A minibinder against a DUF2116 family zinc-ribbon protein

The target is a DUF2116 family Zn-ribbon domain-containing protein from Croceimicrobium, or possibly one domain of it: MRNCLACDGMIVGRIDKKFCDHNCRNAYHNDRNRSSRNYVQKVNRNLARNYRILEDLTENEVAEVTLPVLKAMGFDPQYFTSFVDDDSEGAIFFIYDLSYQQIANNLVIRIKELETYRNSA

The starting binder has 68 residues: QEKFAKFLERYFGADEDDFEFKEYPNDNESLPVFIFRDDNGDRQALYAVYFREDDKRKFRLLDLEKID

In silico complex, binder last:
């Protein structure tokens, strides 16, 4: 018994047929592509939001912020691009070319900025 | 500071025309406090502390609380 991958209805025809018709095939592929794009877009939006928050803090001469205040600004610590483990001061987190470090038992965020890429001629 | 007022509006809903800056004593030091009214009419206080880094005055943002 063969069932359509999109609607789960019984397929009639060739044994290698996976969909009732081209509408079912298109709906199946569109749903899969949409789900993947939605997740990637979610991650990208959160990275951009976190990046903008750190950028705005730096532009306003804020070098350190407590985690509760940072979260109130909409920062989500789950989203960063990389980190480096520092034996003396713990991990340094990167969001593209910006970095930050958690200090004081993870209660304070210290913002560090790497400018080499942006300042290259 | 017009740029900082816009920052407070963006992230905390501050009315940039109803914003004040105060410093309060703490063990022979002063701690800046930014007091503003948000979009809901609630008064908020953002507590901070100054420090110097590379000949620039920098902030550490400490706490945000609703007052009254």
């Amino acid at each position: 018994m063969r069932n359509c991958l999109a609607c789960d209805g019984m397929i009639v025809g060739r044994i290698d047929k996976k969909f009732c018709d081209h509408n079912c095939r298109n709906a199946y592929h569109n749903d899969r592509n949409r789900s993947s794009r939605n997740y990637v877009q979610k991650v990208n939006r959160n990275l951009a939001r976190n990046y903008r928050i750190l950028e705005d803090l730096t532009e306003n001469e804020v070098a350190e912020v407590t985690l509760p205040v940072l979260k109130a600004m909409g920062f989500d610590p789950q989203y960063f691009t990389s980190f480096v483990d520092d034996d003396s001061e713990g991990a340094i987190f990167f969001i593209y070319d910006l970095s930050y470090q958690q200090i004081a038992n993870n209660l304070v965020i210290r913002i560090k900025e790497l400018e080499t890429y942006r300042n290259s001629a | 500071q017009e740029k900082f007022a816009k920052f407070l509006e963006r992230y905390f809903g501050a009315d940039e025309d109803d914003f004040e800056f105060k410093e309060y004593p703490n063990d022979n030091e002063s701690l800046p406090v930014f007091i503003f009214r948000d979009d809901n009419g609630d008064r908020q206080a953002l507590y901070a502390v100054y420090f110097r880094e590379d000949d620039k005055r920098k902030f550490r943002l400490l706490d945000l609380e609703k007052i009254d």

The site combines a helical face of the target, including Ile53, Asp56, Leu57, Asn60 and Met73, with a loop and strand running from Glu61 to Thr66. The binder lays its first helix against the helical face and pairs its fourth strand with the loop and strand. All structures and binding effects described here, however plausible, are computed rather than measured.

The first round introduces p.Arg10Lys, which is predicted to have no real effect on binding. In the binder's first helix, lysine reproduces arginine's salt bridge to target Asp56, along with its proximity to the like-charged Arg52. The balance of attraction and repulsion appears unchanged, and Arg10 stays.

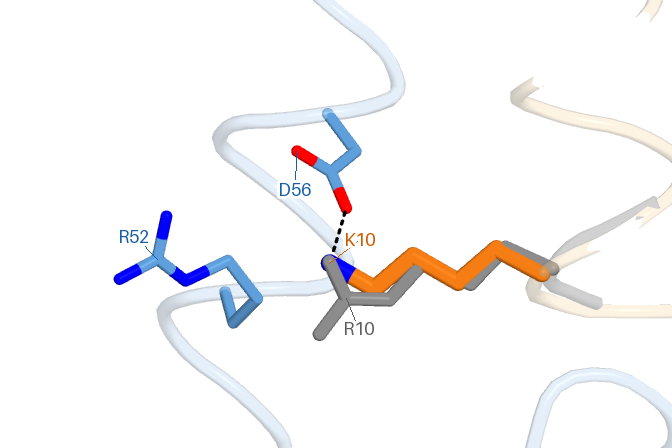
Binder replacement p.Arg10Lys beside target Arg52 and Asp56, with the old side chain gray, the new one orange and target residues blue. Here and below, any dashes link polar atoms that lie close in one sampled model; the text goes by what most predictions agree on, which may be fewer bonds.

Under p.Asp18Thr, predicted binding is better. This binder position lies in a loop, and neither residue makes a lasting contact with the target, so the interface does not explain the gain. An effect on loop shape or overall charge is conceivable. The variant becomes the running best.

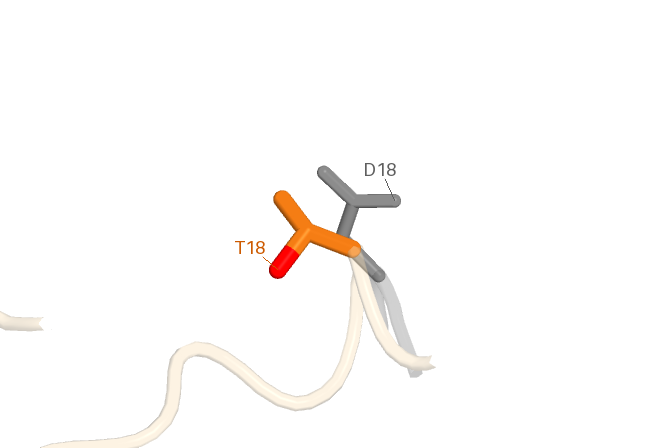
Binder replacement p.Asp18Thr, with no target residue near enough to draw.

Modelled binding by the p.Arg60Met variant resembles that of the running best. Arginine, in the binder's fourth strand, rests against target Glu64 and forms a salt bridge with it. Methionine gives up the charge pair but touches both Glu64 and Val108, which may compensate. Arg60 is retained.

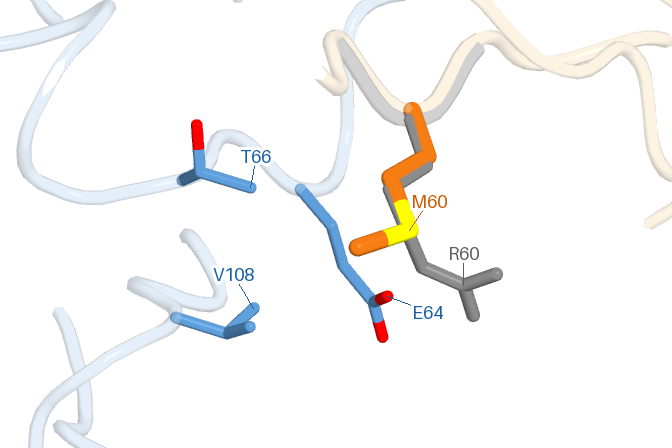
Binder replacement p.Arg60Met with target Glu64, Thr66 and Val108.

If the binder undergoes p.Leu61His, the complex is expected to form far less readily. Leucine, also in the fourth strand, nestles against target Val62, Val65 and Val69 while its backbone pairs with Glu64 and Thr66. Histidine loses those valines and the Thr66 pairing, instead hydrogen-bonding to Glu64 and touching Val108. Neighboring contacts rearrange, and the salt bridges from binder Glu53 to target Arg110 and binder Lys58 to target Glu61 disappear. A polar ring seems ill suited to this hydrophobic patch, and Leu61 stays.

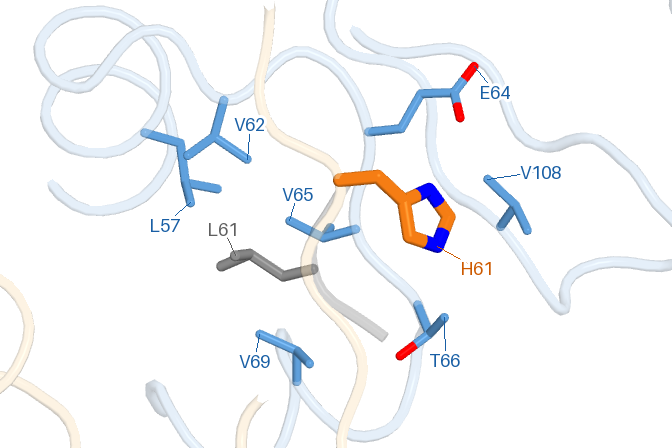
Binder replacement p.Leu61His with target residues including Val62, Glu64, Val65, Thr66 and Val69.

With p.Tyr11Met, the binder is predicted to hold much more loosely than the running best. Both side chains reach from the first helix to target Ile53, Asp56 and Met73, but only tyrosine hydrogen-bonds to Asp56. Binder Phe4 also loses its backbone hydrogen bond to target Asn60, although binder Phe12 and Leu46 gain contacts with target Ala72 and Val69. The position probably needs tyrosine's hydroxyl, its rigid ring or both, and Tyr11 is kept.

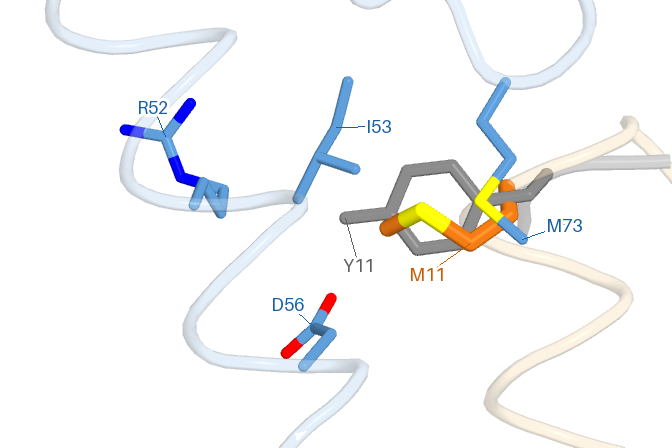
Binder replacement p.Tyr11Met with target Arg52, Ile53, Asp56 and Met73.

Introducing p.Phe59Met improves predicted binding. This fourth-strand residue keeps its backbone hydrogen bonds to target Glu61, Ala63 and Glu64 and its contact with Val62, while ceasing to press against Glu61. A slimmer, flexible side chain may fit more comfortably beside the target loop, though no new contact accounts for the gain. Met59 joins Thr18 in the running best.

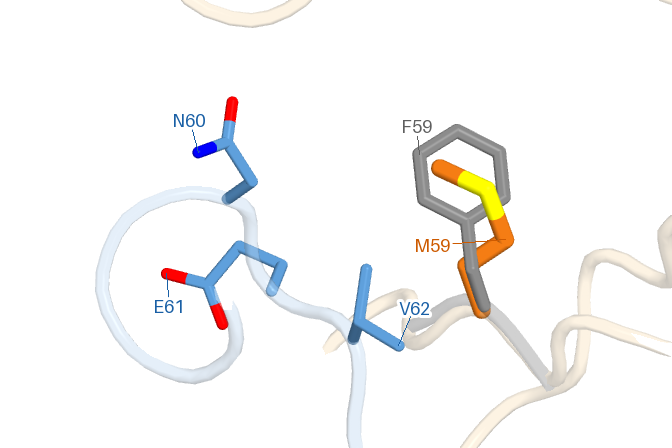
Binder replacement p.Phe59Met with target Asn60, Glu61 and Val62.

Under p.Leu46Tyr, computed binding is far worse. Leucine, in the binder's third strand, only grazes target Val69, and tyrosine finds no consistent partner. Elsewhere, binder Phe4 loses its hold on target Asn60, while binder Leu64 comes against target Pro68 and Val69. These distant changes suggest that the larger ring disturbs how the binder sits. Leu46 remains.

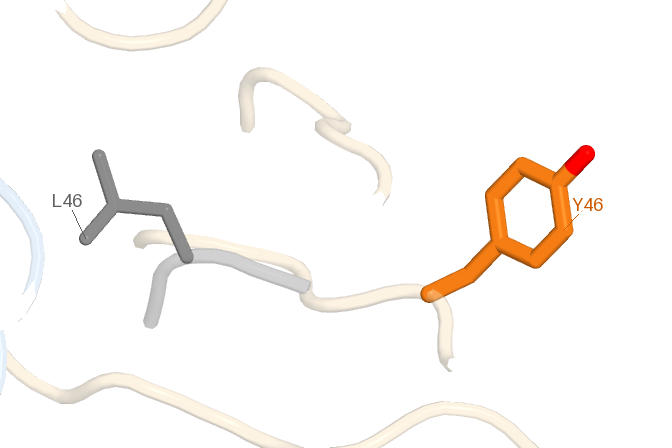
Binder replacement p.Leu46Tyr, with the old binder overlaid on the new pose and no target residue near enough to draw.

The p.Asp63Met variant matches the running best in predicted binding. Aspartate, in the fourth strand, brushes target Val69, and methionine brushes both Thr66 and Val69. Such glancing contact presumably buries too little surface to reward a hydrophobic side chain, and Asp63 stays.

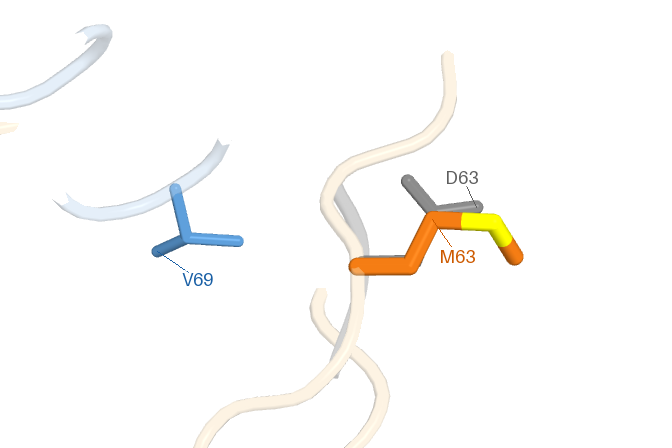
Binder replacement p.Asp63Met beside target Val69.

After p.Phe51Tyr, the complex is expected to form about as readily as before. Phenylalanine in the third strand leans on target Glu64, whereas tyrosine only skims Ala63 and Glu64, and binder Lys58 loses its close packing with target Glu61. The added hydroxyl finds no hydrogen-bond partner on the target. Phe51 is retained.

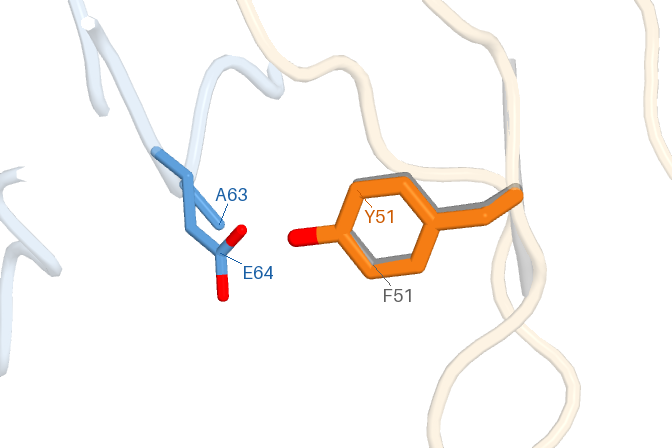
Binder replacement p.Phe51Tyr with target Ala63 and Glu64.

With p.Lys58Arg, predicted affinity is on par with the running best. Arginine preserves this fourth-strand position's salt bridge to target Glu61 and its contact with Ala63, though it no longer lies snugly along Glu61. The two basic residues appear interchangeable here, and Lys58 stays.

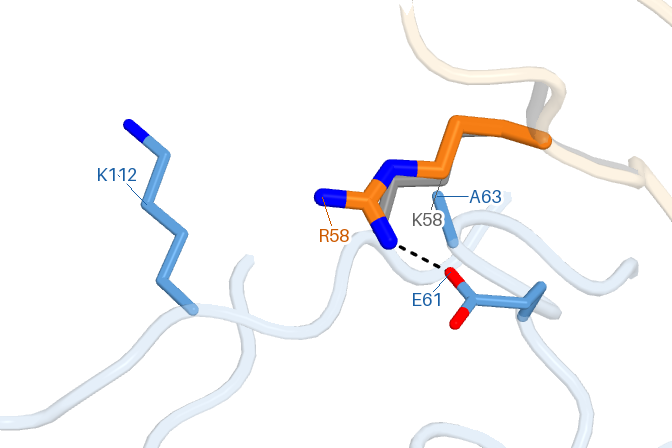
Binder replacement p.Lys58Arg with target Glu61, Ala63 and Lys112.

When introduced into the first helix, p.Lys3Met leaves modelled binding essentially unchanged. Lysine lies against target Glu59 and Asn60 and donates a hydrogen bond to the Glu59 backbone. Methionine keeps the packing without the bond, which therefore seems to contribute little. The replacement is not carried forward.

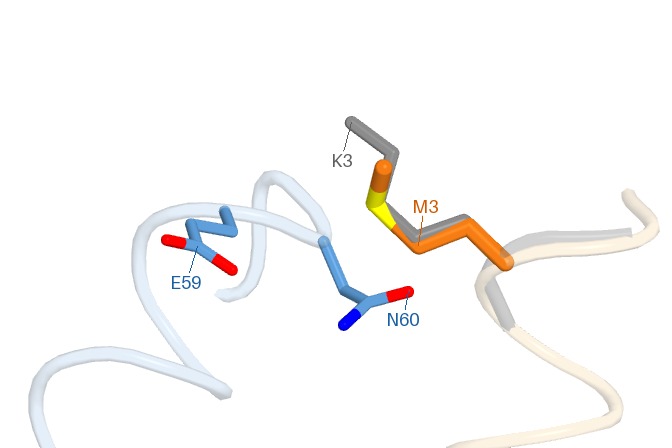
Binder replacement p.Lys3Met with target Glu59 and Asn60.

Under p.Phe7Tyr, predicted binding is worse. Phenylalanine extends from the first helix to target Asp56, Leu57, Asn60 and Met73. Tyrosine retains the polar neighbors but loses hydrophobic Leu57 and Met73, and a new contact between binder Leu46 and target Val69 does not make up the difference. The hydroxyl, costly to bury without a partner, probably keeps the ring from settling in. Phe7 stays.

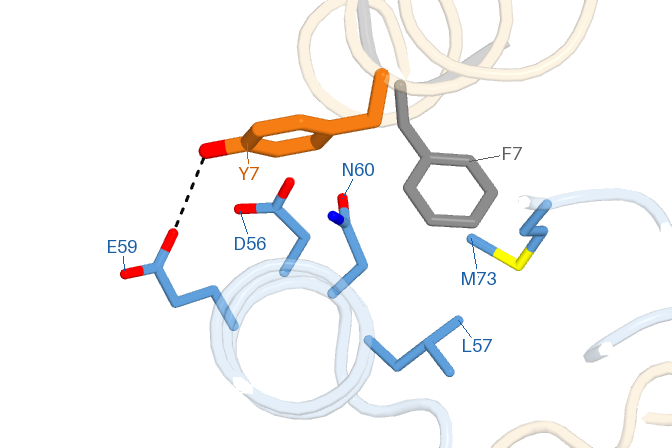
Binder replacement p.Phe7Tyr with target Asp56, Leu57, Glu59, Asn60 and Met73.

Computed binding by the p.Arg60Lys variant is close to that of the running best. Despite its positive charge, lysine behaves as methionine did, touching target Glu64 and Val108 without a salt bridge. Together these variants suggest that a long side chain serves here with or without the charge pair. Arg60 remains.

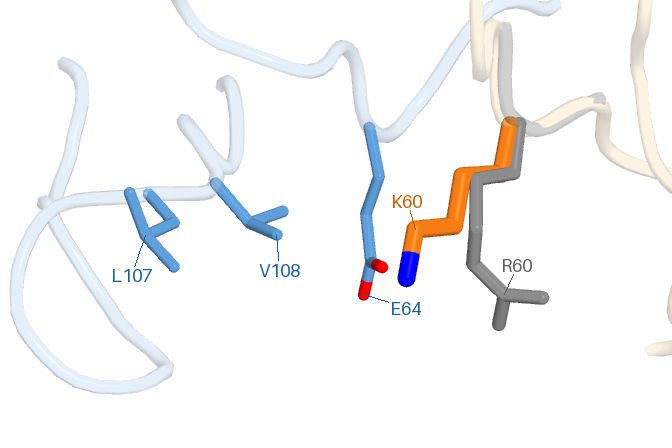
Binder replacement p.Arg60Lys with target Glu64, Leu107 and Val108.

If the binder undergoes p.Lys3Ser, its complex is predicted to form just about as readily. Short serine gives up both the hydrogen bond and the packing at target Glu59, keeping only a faint touch on Asn60. Even the contacts that methionine preserved thus appear dispensable. Lys3 is left in place.

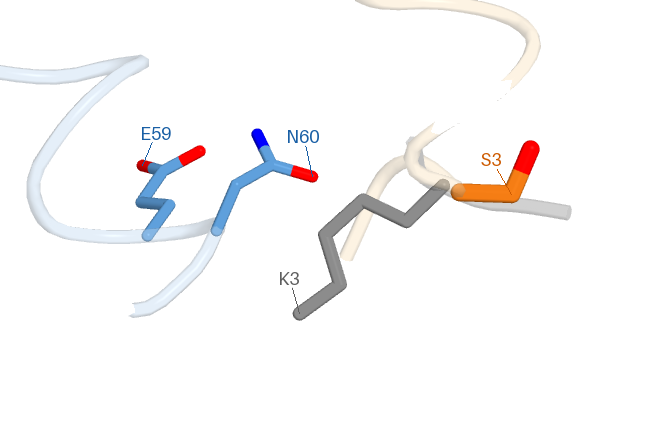
Binder replacement p.Lys3Ser with target Glu59 and Asn60.

With p.Glu53Val, the binder is expected to be far looser than the running best. This third-strand glutamate formed a salt bridge with target Arg110 in the starting design, but by now it merely grazes Ala63, and valine has no persistent target contact. So small a difference does not explain the large loss, which may arise within the binder or from its placement. Glu53 is kept.

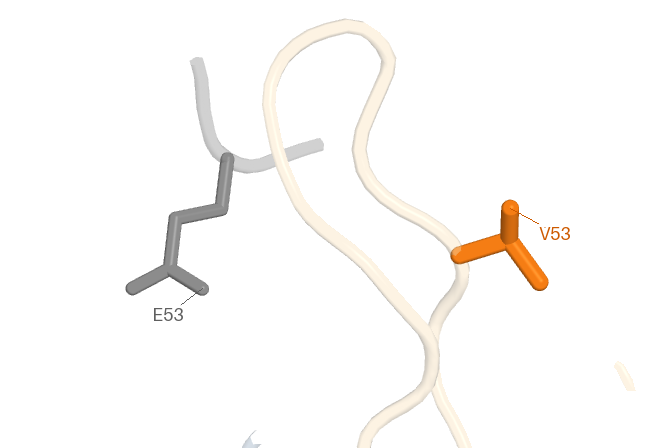
Binder replacement p.Glu53Val, with the old binder overlaid on the new pose and no target residue near enough to draw.

Introducing p.Lys58Tyr has no appreciable effect on predicted binding. Tyrosine keeps the contact with target Ala63 but abandons Glu61, salt bridge included. Since lysine, arginine and tyrosine fare alike, that charge pair seems optional, perhaps because water competes for both partners. Lys58 stays.

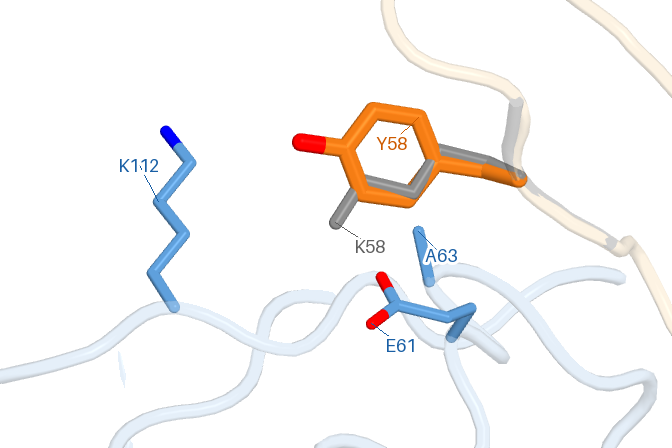
Binder replacement p.Lys58Tyr with target Glu61, Ala63 and Lys112.

Under p.Leu62Thr, modelled binding is largely unaffected. Both residues hydrogen-bond from the fourth strand to target Thr66 through the binder's backbone, which plausibly explains why the side chain matters little. Binder Phe12 gains a contact with target Val69 to no evident benefit, and Leu62 is retained.

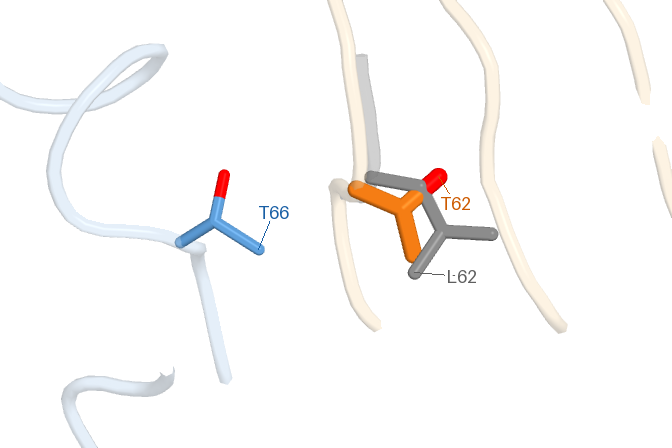
Binder replacement p.Leu62Thr beside target Thr66.

The best design overall is p.Asp18Thr/p.Phe59Met, predicted to bind far better than the starting binder and modelled with a confident interface. Its sequence is: QEKFAKFLERYFGADEDTFEFKEYPNDNESLPVFIFRDDNGDRQALYAVYFREDDKRKMRLLDLEKID

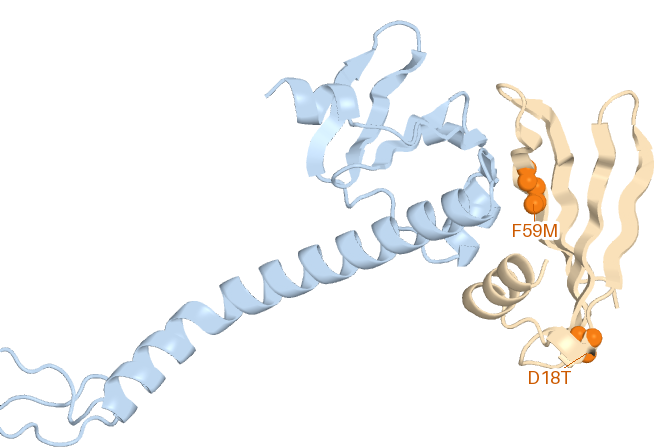
The final complex, with the target pale blue, the binder pale orange and the side chains that differ from the start as orange spheres.

For this target, the predictions favor a binder that combines hydrophobic packing with backbone pairing. In the first helix, they favor phenylalanine at position 7, reaching target Leu57 and Met73, and tyrosine at 11, covering Ile53 and Met73 while hydrogen-bonding to Asp56. Binder Phe4 and Phe12 flank these contacts, though neither is varied. In the fourth strand, the backbone of positions 59, 61 and 62 binds the target's stretch from Glu61 to Thr66. Methionine is preferred to phenylalanine at 59, and leucine at 61 supplies the nonpolar side chain that target Val62, Val65 and Val69 appear to need.

Binder positions 3, 10, 51, 58, 60, 62 and 63 tolerate the replacements tried, although only basic residues are examined at 10. The predictions also favor Thr18, Leu46 and Glu53, despite their having little or no contact with the target. They argue against a hydroxyl on the ring at 7, methionine in place of tyrosine at 11, a polar ring at 61, a bulky tyrosine at 46 and valine at 53.